Design review of a minibinder against an Ignisphaera PadR family regulator

The target was a PadR family transcriptional regulator from Ignisphaera, possibly a single domain of it.

Target sequence: MVWPLRREFELNTVLGILYALSKGPAHGYEIMKRVREEFGFPKSPGVLYPALRKLLSVGYIEVAEEIRRGGRHLRVYRITDAGVKVLSEHMNRVEELKRVARGFKIFDEVGGNRLKEAIFRVVEILPSARREDIEELRSAINSFVEFLESFRKKMLSRSE

The site was mostly helical. It took in the target's Leu5, Arg6 and Phe9 near the N terminus, a loop bearing Phe41 and Lys43, and a C-terminal region that included Phe104, Lys116, Glu117 and Phe120. The binder had 71 residues, with three helices at the interface.

Starting binder: ESYAELENKAIDVLDAILEASDDPKIREGTKAMYLFLMFGGSNDDDDDDDDVKEARRELPIFEAIYEAVVQ

Predicted complex (target, then binder):
Amino acid sequence: MVWPLRREFELNTVLGILYALSKGPAHGYEIMKRVREEFGFPKSPGVLYPALRKLLSVGYIEVAEEIRRGGRHLRVYRITDAGVKVLSEHMNRVEELKRVARGFKIFDEVGGNRLKEAIFRVVEILPSARREDIEELRSAINSFVEFLESFRKKMLSRSE
Amino acid sequence: ESYAELENKAIDVLDAILEASDDPKIREGTKAMYLFLMFGGSNDDDDDDDDVKEARRELPIFEAIYEAVVQ
């Protein structure tokens, strides 16, 4: 049975919320900040609030307080005992998510997003590229892939 | 179209690619695209415009891959 990416995304989101609330009650915006800081997702309230509603409906979180400030309605959520139990059963997955998120943060810090932008800009002009330009690009890509594979082998040999 | 709608569409397209192909290279690449969708991007939060622009750019690429796989 193939795990759909949809189901994995939903599970990771709810575990991130439970983890964030295990550190103390918070309103939705603060929950999103805690989860994004720790895991790098979710990137929008449109993902967060449906997940909060699901967690409320199954009893893993509850509304601790409702606050009205400046005409705004603010809910403070907290994790329940049932939520703590579920979180504890999935802590291996939470730790893996943190590790993956840290890897992507470091990748971004060393220029990963700049690399993505550069690749996209090259792809945009490839239809007008000459054959010798394409061969030069192929050679550069092959060399870069070899570097990345060597870097990975080096890192894996040190992790012992 | 909101970031959440674009992201949901992107995830659905990536799942469709996995459903349509048993090719290990395609499946491996699709899972990598998913990881970059979820964990990649800027750590500068609060600028939804950049996230939306990136999602709009990426979704057609995923759709093109799906089309190629099902042909």

All structures and outcomes described here were model predictions, and none came from an experiment. Each round mutated the working design, meaning the best binder up to that point. Target residues are marked as such below, and all others belong to the binder.

Round 1. Gly40→Glu/Ile61→Val was predicted to bind worse than the starting binder. In the loop after helix 2, Glu40 kept the backbone hydrogen bond to target Lys43, touched target Phe104 and formed a salt bridge with target Lys116, but it also lay near the negative charge of target Asp108. On helix 3, the shorter Val61 all but lost contact with target Phe120. Either charge repulsion or poorer packing could have outweighed the gains.

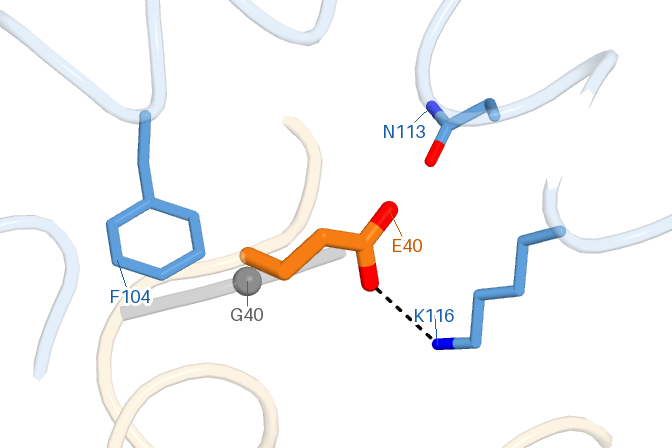
Gly40→Glu beside target Phe104, Asn113 and Lys116, with the old side chain gray, the new one orange and target residues blue. Each close-up shows one of several predicted models, with close polar atoms joined by dashes; the text follows the consensus of the predictions, so the two can differ.

Round 2. Tyr3→His was predicted to be neutral, and the working design stayed as it was. At the start of helix 1, tyrosine had rested against target Lys43 and Ser44, while histidine reached only the lysine. The serine contact apparently mattered little in this design.

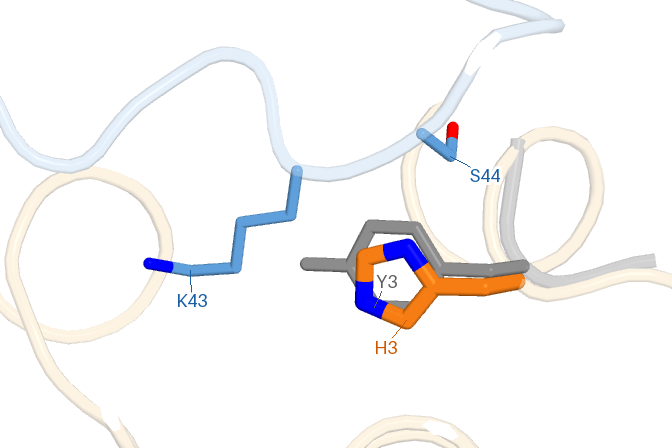
Tyr3→His beside target Lys43 and Ser44.

Round 3. Asp46→Ala/Ile61→Lys was predicted to be deleterious and was dropped. Loop residue Asp46 had lacked a stable partner, whereas alanine lay against target Lys43 and made a main-chain hydrogen bond with it. Lys61, however, gave up target Phe120, and nearby Arg57 lost both target Glu117 and Phe120. A charge in place of a hydrophobic side chain may have loosened this part of helix 3.

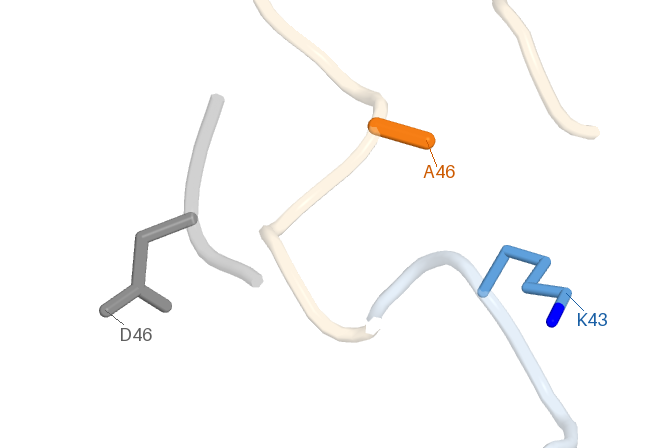
Asp46→Ala near target Lys43, with the old binder laid onto the new pose.

Round 4. With Asp12→Asn/Leu14→Tyr, the design was predicted to bind far worse. On helix 1, Asp12 had formed a salt bridge with target Arg6, and Leu14 had only grazed target Leu5. The variant could not be placed reliably on the target, so its contacts were unknown. Loss of the charge pair and crowding by the larger tyrosine were both plausible causes.

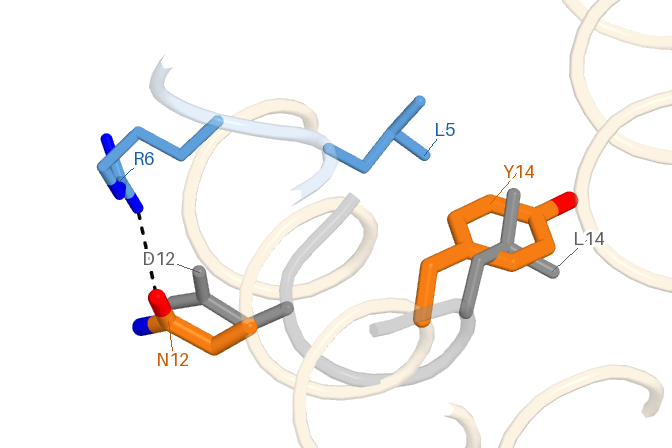
Asp12→Asn/Leu14→Tyr with target Leu5 and Arg6.

Round 5. Leu18→Ser/Tyr34→Lys was predicted to be strongly deleterious. Leu18 on helix 1 had touched target Leu5, while Tyr34 on helix 2 had covered target Leu5, Glu8 and Phe9 and hydrogen-bonded to the backbone of the last. No dependable binding geometry emerged for the variant. Both mutations put more polar groups against a largely hydrophobic patch, so either could have been responsible.

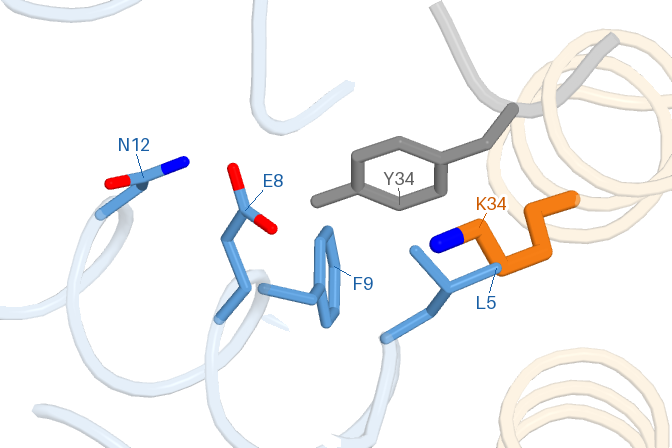
Tyr34→Lys near target Leu5, Glu8, Phe9 and Asn12, with the variant laid onto the earlier design's pose.

Round 6. Glu7→Leu was predicted to bind better and became the working design. Both side chains lay against target Phe9 from helix 1, but leucine probably suited the aromatic ring better, offering a nonpolar surface without the cost of shielding a carboxylate from water. Tyr3 slipped away from target Ser44, which did not prevent the gain.

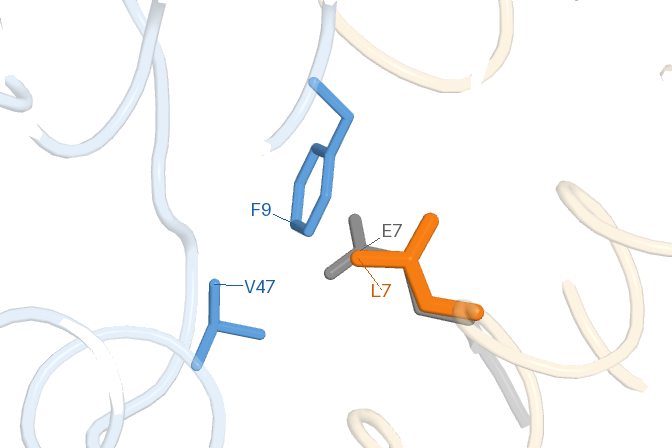
Glu7→Leu beside target Phe9 and Val47.

Round 7. The pair Asp46→Pro/Arg57→Gln was predicted to bind worse. In the working design, Asp46 now formed a salt bridge with target Arg36, as Arg57 did with target Glu117. These gave way to packing, of Pro46 against target Tyr29 and Gln57 against target Phe120. Gly40 and Gly41 also lost their backbone hydrogen bonds to target Lys43 and Asn113, suggesting that the rigid proline had reshaped the loop.

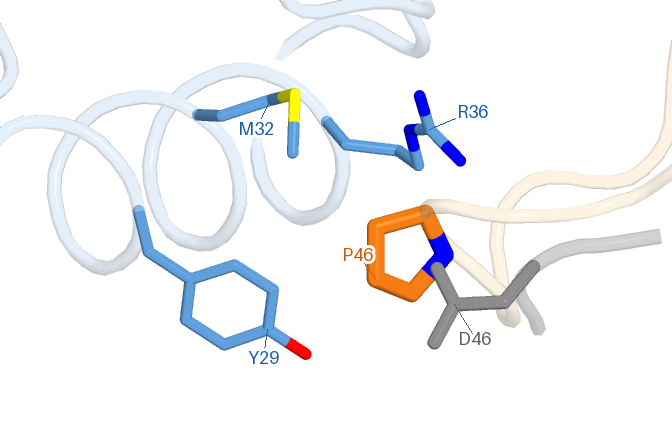
Asp46→Pro with target Tyr29, Met32 and Arg36.

Round 8. Leu7→Trp/Phe39→Trp was predicted to bind far worse. Trp7 still met target Phe9. On helix 2, Trp39 kept the phenylalanine's contacts with target Phe41, Val100, Ala101 and Phe104, and added target Leu97 and a hydrogen bond to the backbone of the target's own Phe39. Elsewhere, Tyr3 and Glu54 gained packing, while Asn8 and Tyr34 lost hydrogen bonds to target Arg6 and Phe9, respectively. The contacts did not explain so large a drop, though one or both indoles may have been too bulky.

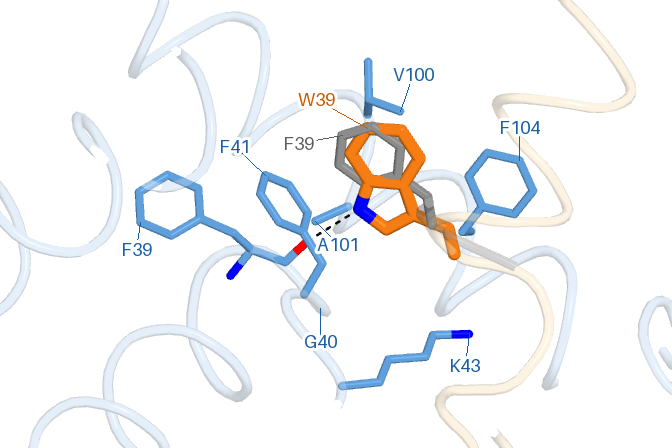
Binder Phe39→Trp among target Phe39, Phe41, Val100, Ala101 and Phe104.

Round 9. For Tyr3→Ser/Tyr34→Asp, the predicted effect was strongly deleterious. The mutations removed one ring from target Lys43 and another from target Leu5, Glu8 and Phe9, and the variant's position on the target was uncertain. Asp34 was the likelier cause, since it would leave the hydrophobic patch uncovered and bring a like charge toward target Glu8, but Ser3 was not tested separately.

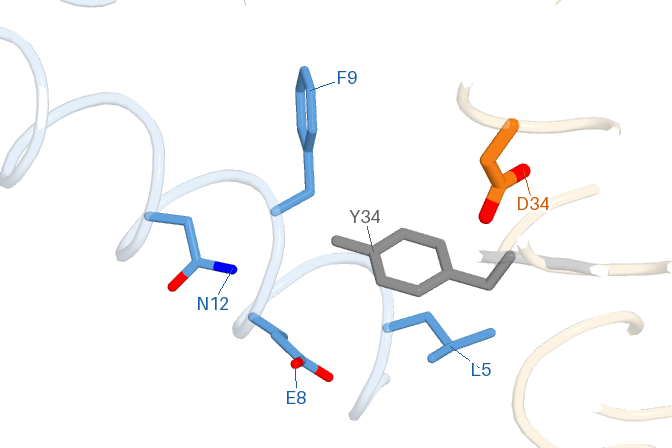
Tyr34→Asp near target Leu5, Glu8, Phe9 and Asn12, with the variant superposed on the earlier design's pose.

Round 10. Met38→Gln/Asp51→Leu was predicted to be beneficial, and both mutations were carried forward. On helix 2, Gln38 preserved methionine's packing against target Phe9 and Phe41 and added a hydrogen bond to target Asn12. On helix 3, Leu51 settled against target Lys43, which aspartate had hardly reached, perhaps using the lysine's long aliphatic stem. Binder Phe39 also gained target Leu97, although Asn8 lost its backbone hydrogen bond to target Arg6. Neither mutation could be credited alone.

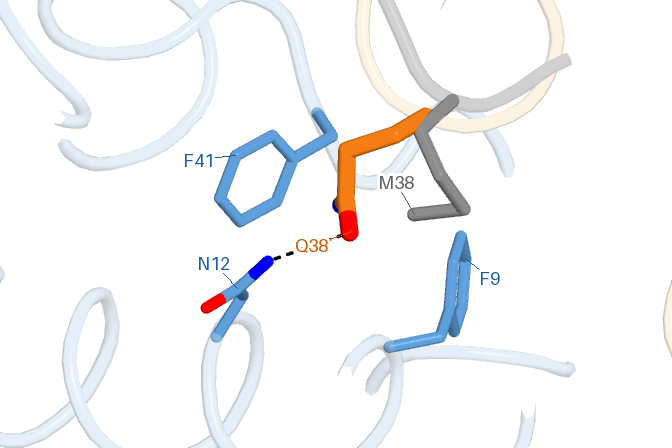
Met38→Gln with target Phe9, Asn12 and Phe41.

Round 11. The Tyr34→Lys/Gln38→Met variant was predicted to bind far worse. Of the tyrosine's partners, Lys34 kept only a faint contact with target Glu8, and Met38 packed as glutamine had but lacked the hydrogen bond to target Asn12. On helix 1, Asn8 came away from target Arg6 and Ile11 from target Leu5. Because methionine had served in earlier working designs, losing the ring at position 34 probably did most of the damage.

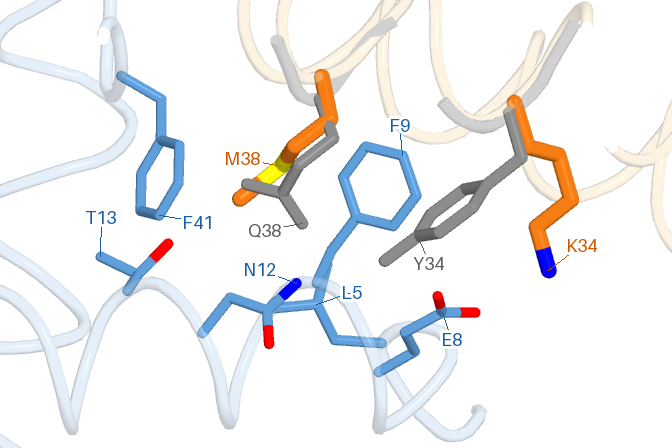
Tyr34→Lys/Gln38→Met with target Leu5, Glu8, Phe9, Asn12 and Phe41.

Round 12. Asp15→Glu/Lys31→Tyr left predicted binding about the same and was not kept. From helix 1, Asp15 had hydrogen-bonded to the backbone of target Leu5 and Arg6, as a short carboxylate often does at the start of a helix. Glu15 kept only the first of these bonds, and Asn8 also lost its hydrogen bond to target Arg6. On helix 2, Tyr31 replaced an unengaged lysine, contacted target Leu5 and hydrogen-bonded to target Glu8. The gains and losses may have cancelled.

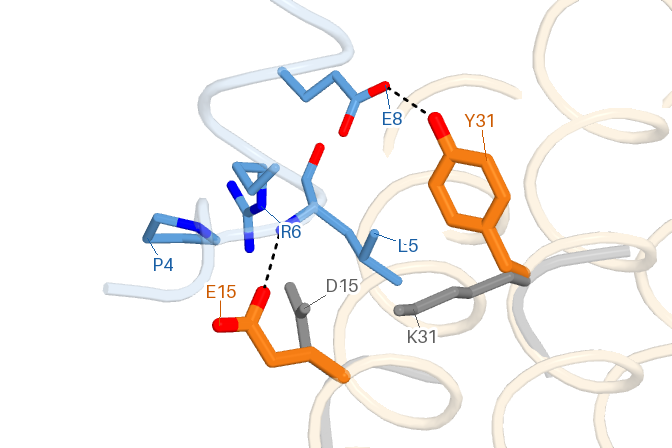
Asp15→Glu/Lys31→Tyr with target Pro4, Leu5, Arg6 and Glu8.

Round 13. Tyr34→Phe/Ile61→Phe was predicted to bind better, and the pair entered the working design. Phe34 still covered target Leu5, Glu8 and Phe9 without the tyrosine's hydrogen bond, implying that the ring mattered more than the hydroxyl. Phe61 took over isoleucine's contact with target Phe120, where a broader aromatic surface may have fitted better. The two contributions were not separated.

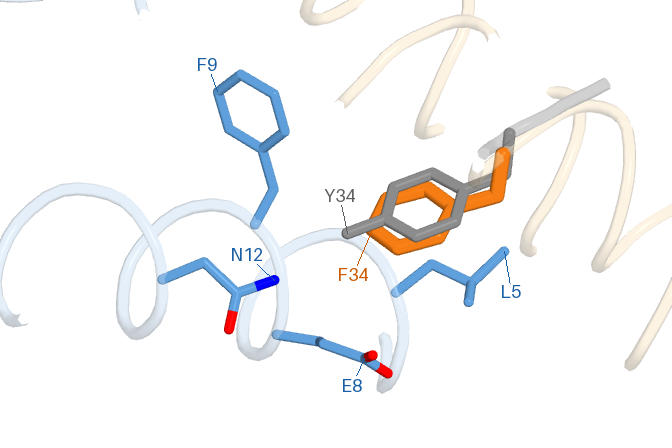
Tyr34→Phe beside target Leu5, Glu8, Phe9 and Asn12.

Round 14. Together, Lys31→Tyr/Arg57→Gln were predicted to be neutral, and neither was adopted. Tyr31 again reached target Leu5 and hydrogen-bonded to target Glu8, contacts that lysine had lacked. Gln57 stayed against target Phe120 but gave up the salt bridge with target Glu117. Either the changes offset each other or neither counted for much.

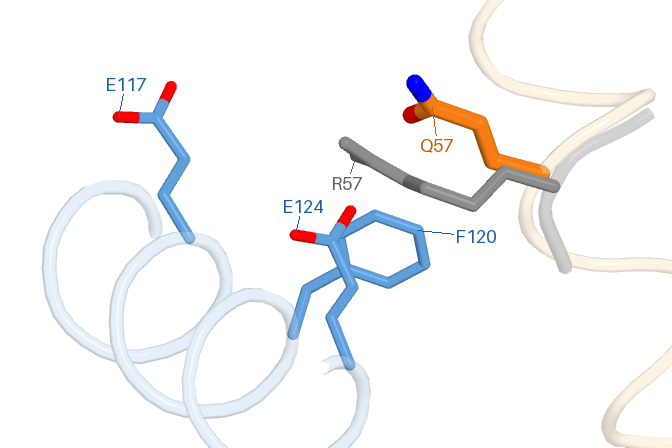
Arg57→Gln with target Glu117, Phe120 and Glu124.

Round 15. Tyr3→His/Glu58→Tyr was predicted to be deleterious. Tyr3 had by now spread over target Lys43, Ser44 and Val47, whereas histidine held only the serine, adding a hydrogen bond to it. On helix 3, Tyr58 remained against target Phe120 but replaced the salt bridge to target Lys116 with a hydrogen bond. The neutral result in round 2 pointed to the lost charge at position 58, although Tyr3 had more contacts to lose this time.

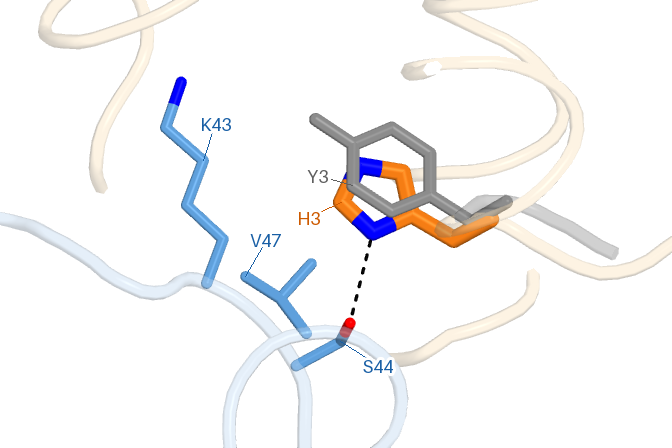
Tyr3→His with target Lys43, Ser44 and Val47.

Round 16. With Asp45→Ile/Leu51→Glu, the design was predicted to bind worse. In the loop, Ile45 exchanged a marginal contact with target Arg36 for packing against target Lys33, and Asp44 gained a backbone hydrogen bond to that arginine. Glu51 lay against target Lys43 as leucine had, without forming a salt bridge. The contacts offered no clear cause, though a preference for a nonpolar residue at position 51 would also fit round 10.

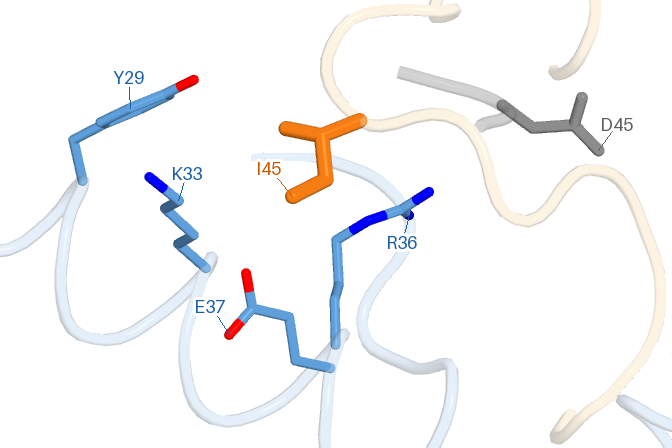
Asp45→Ile near target Tyr29, Lys33, Arg36 and Glu37, with the old binder laid onto the new pose.

Round 17. Ile11→Arg was predicted to be strongly deleterious. From the middle of helix 1, isoleucine had nestled among target Leu5, Arg6 and Phe9. Arginine lost the leucine contact and brought its positive charge close to target Arg6. A new hydrogen bond from Gln38 to the backbone of target Phe9 apparently could not make up for the repulsion and the lost hydrophobic packing.

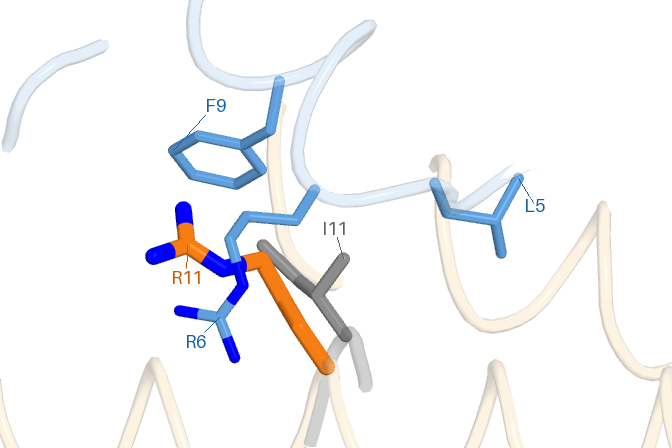
Ile11→Arg among target Leu5, Arg6 and Phe9.

The best design overall came from round 13 and carried Glu7→Leu/Tyr34→Phe/Met38→Gln/Asp51→Leu/Ile61→Phe. It was predicted to bind far better than the starting binder, with a confidently modelled interface.

Final binder: ESYAELLNKAIDVLDAILEASDDPKIREGTKAMFLFLQFGGSNDDDDDDDLVKEARRELPFFEAIYEAVVQ

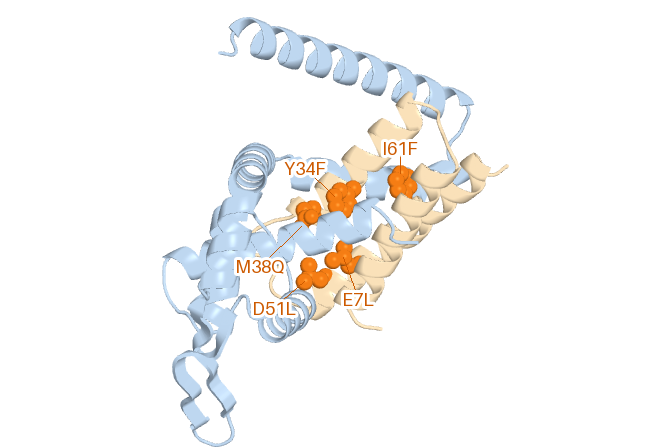
The whole final complex, with the target pale blue, the binder pale orange and side chains that differ from the start as orange spheres.

The predictions chiefly favored hydrophobic cover for target Leu5 and Phe9, supplied by Leu7, Ile11 and an aromatic ring at position 34, with Leu18 alongside. Single mutations supported positions 7 and 11, while the case for position 34 rested on several pairs. The favored design also placed Phe39 among target Phe41, Leu97, Val100, Ala101 and Phe104, with Leu51 along target Lys43 and Phe61 against target Phe120. Its polar contacts, none tested in isolation, included Gln38 with target Asn12, Asp15 with the target's N-terminal backbone, and acidic residues at positions 12, 46 and 58 opposite target Arg6, Arg36 and Lys116, respectively.

The predictions argued most clearly against arginine at position 11 and a charged residue at position 34. With less certainty, because the mutations came in pairs, they also disfavored tryptophan at positions 7 and 39, valine or lysine at position 61, glutamate at position 40 or 51, proline at position 46, and removal of the negative charge at position 12 or 58.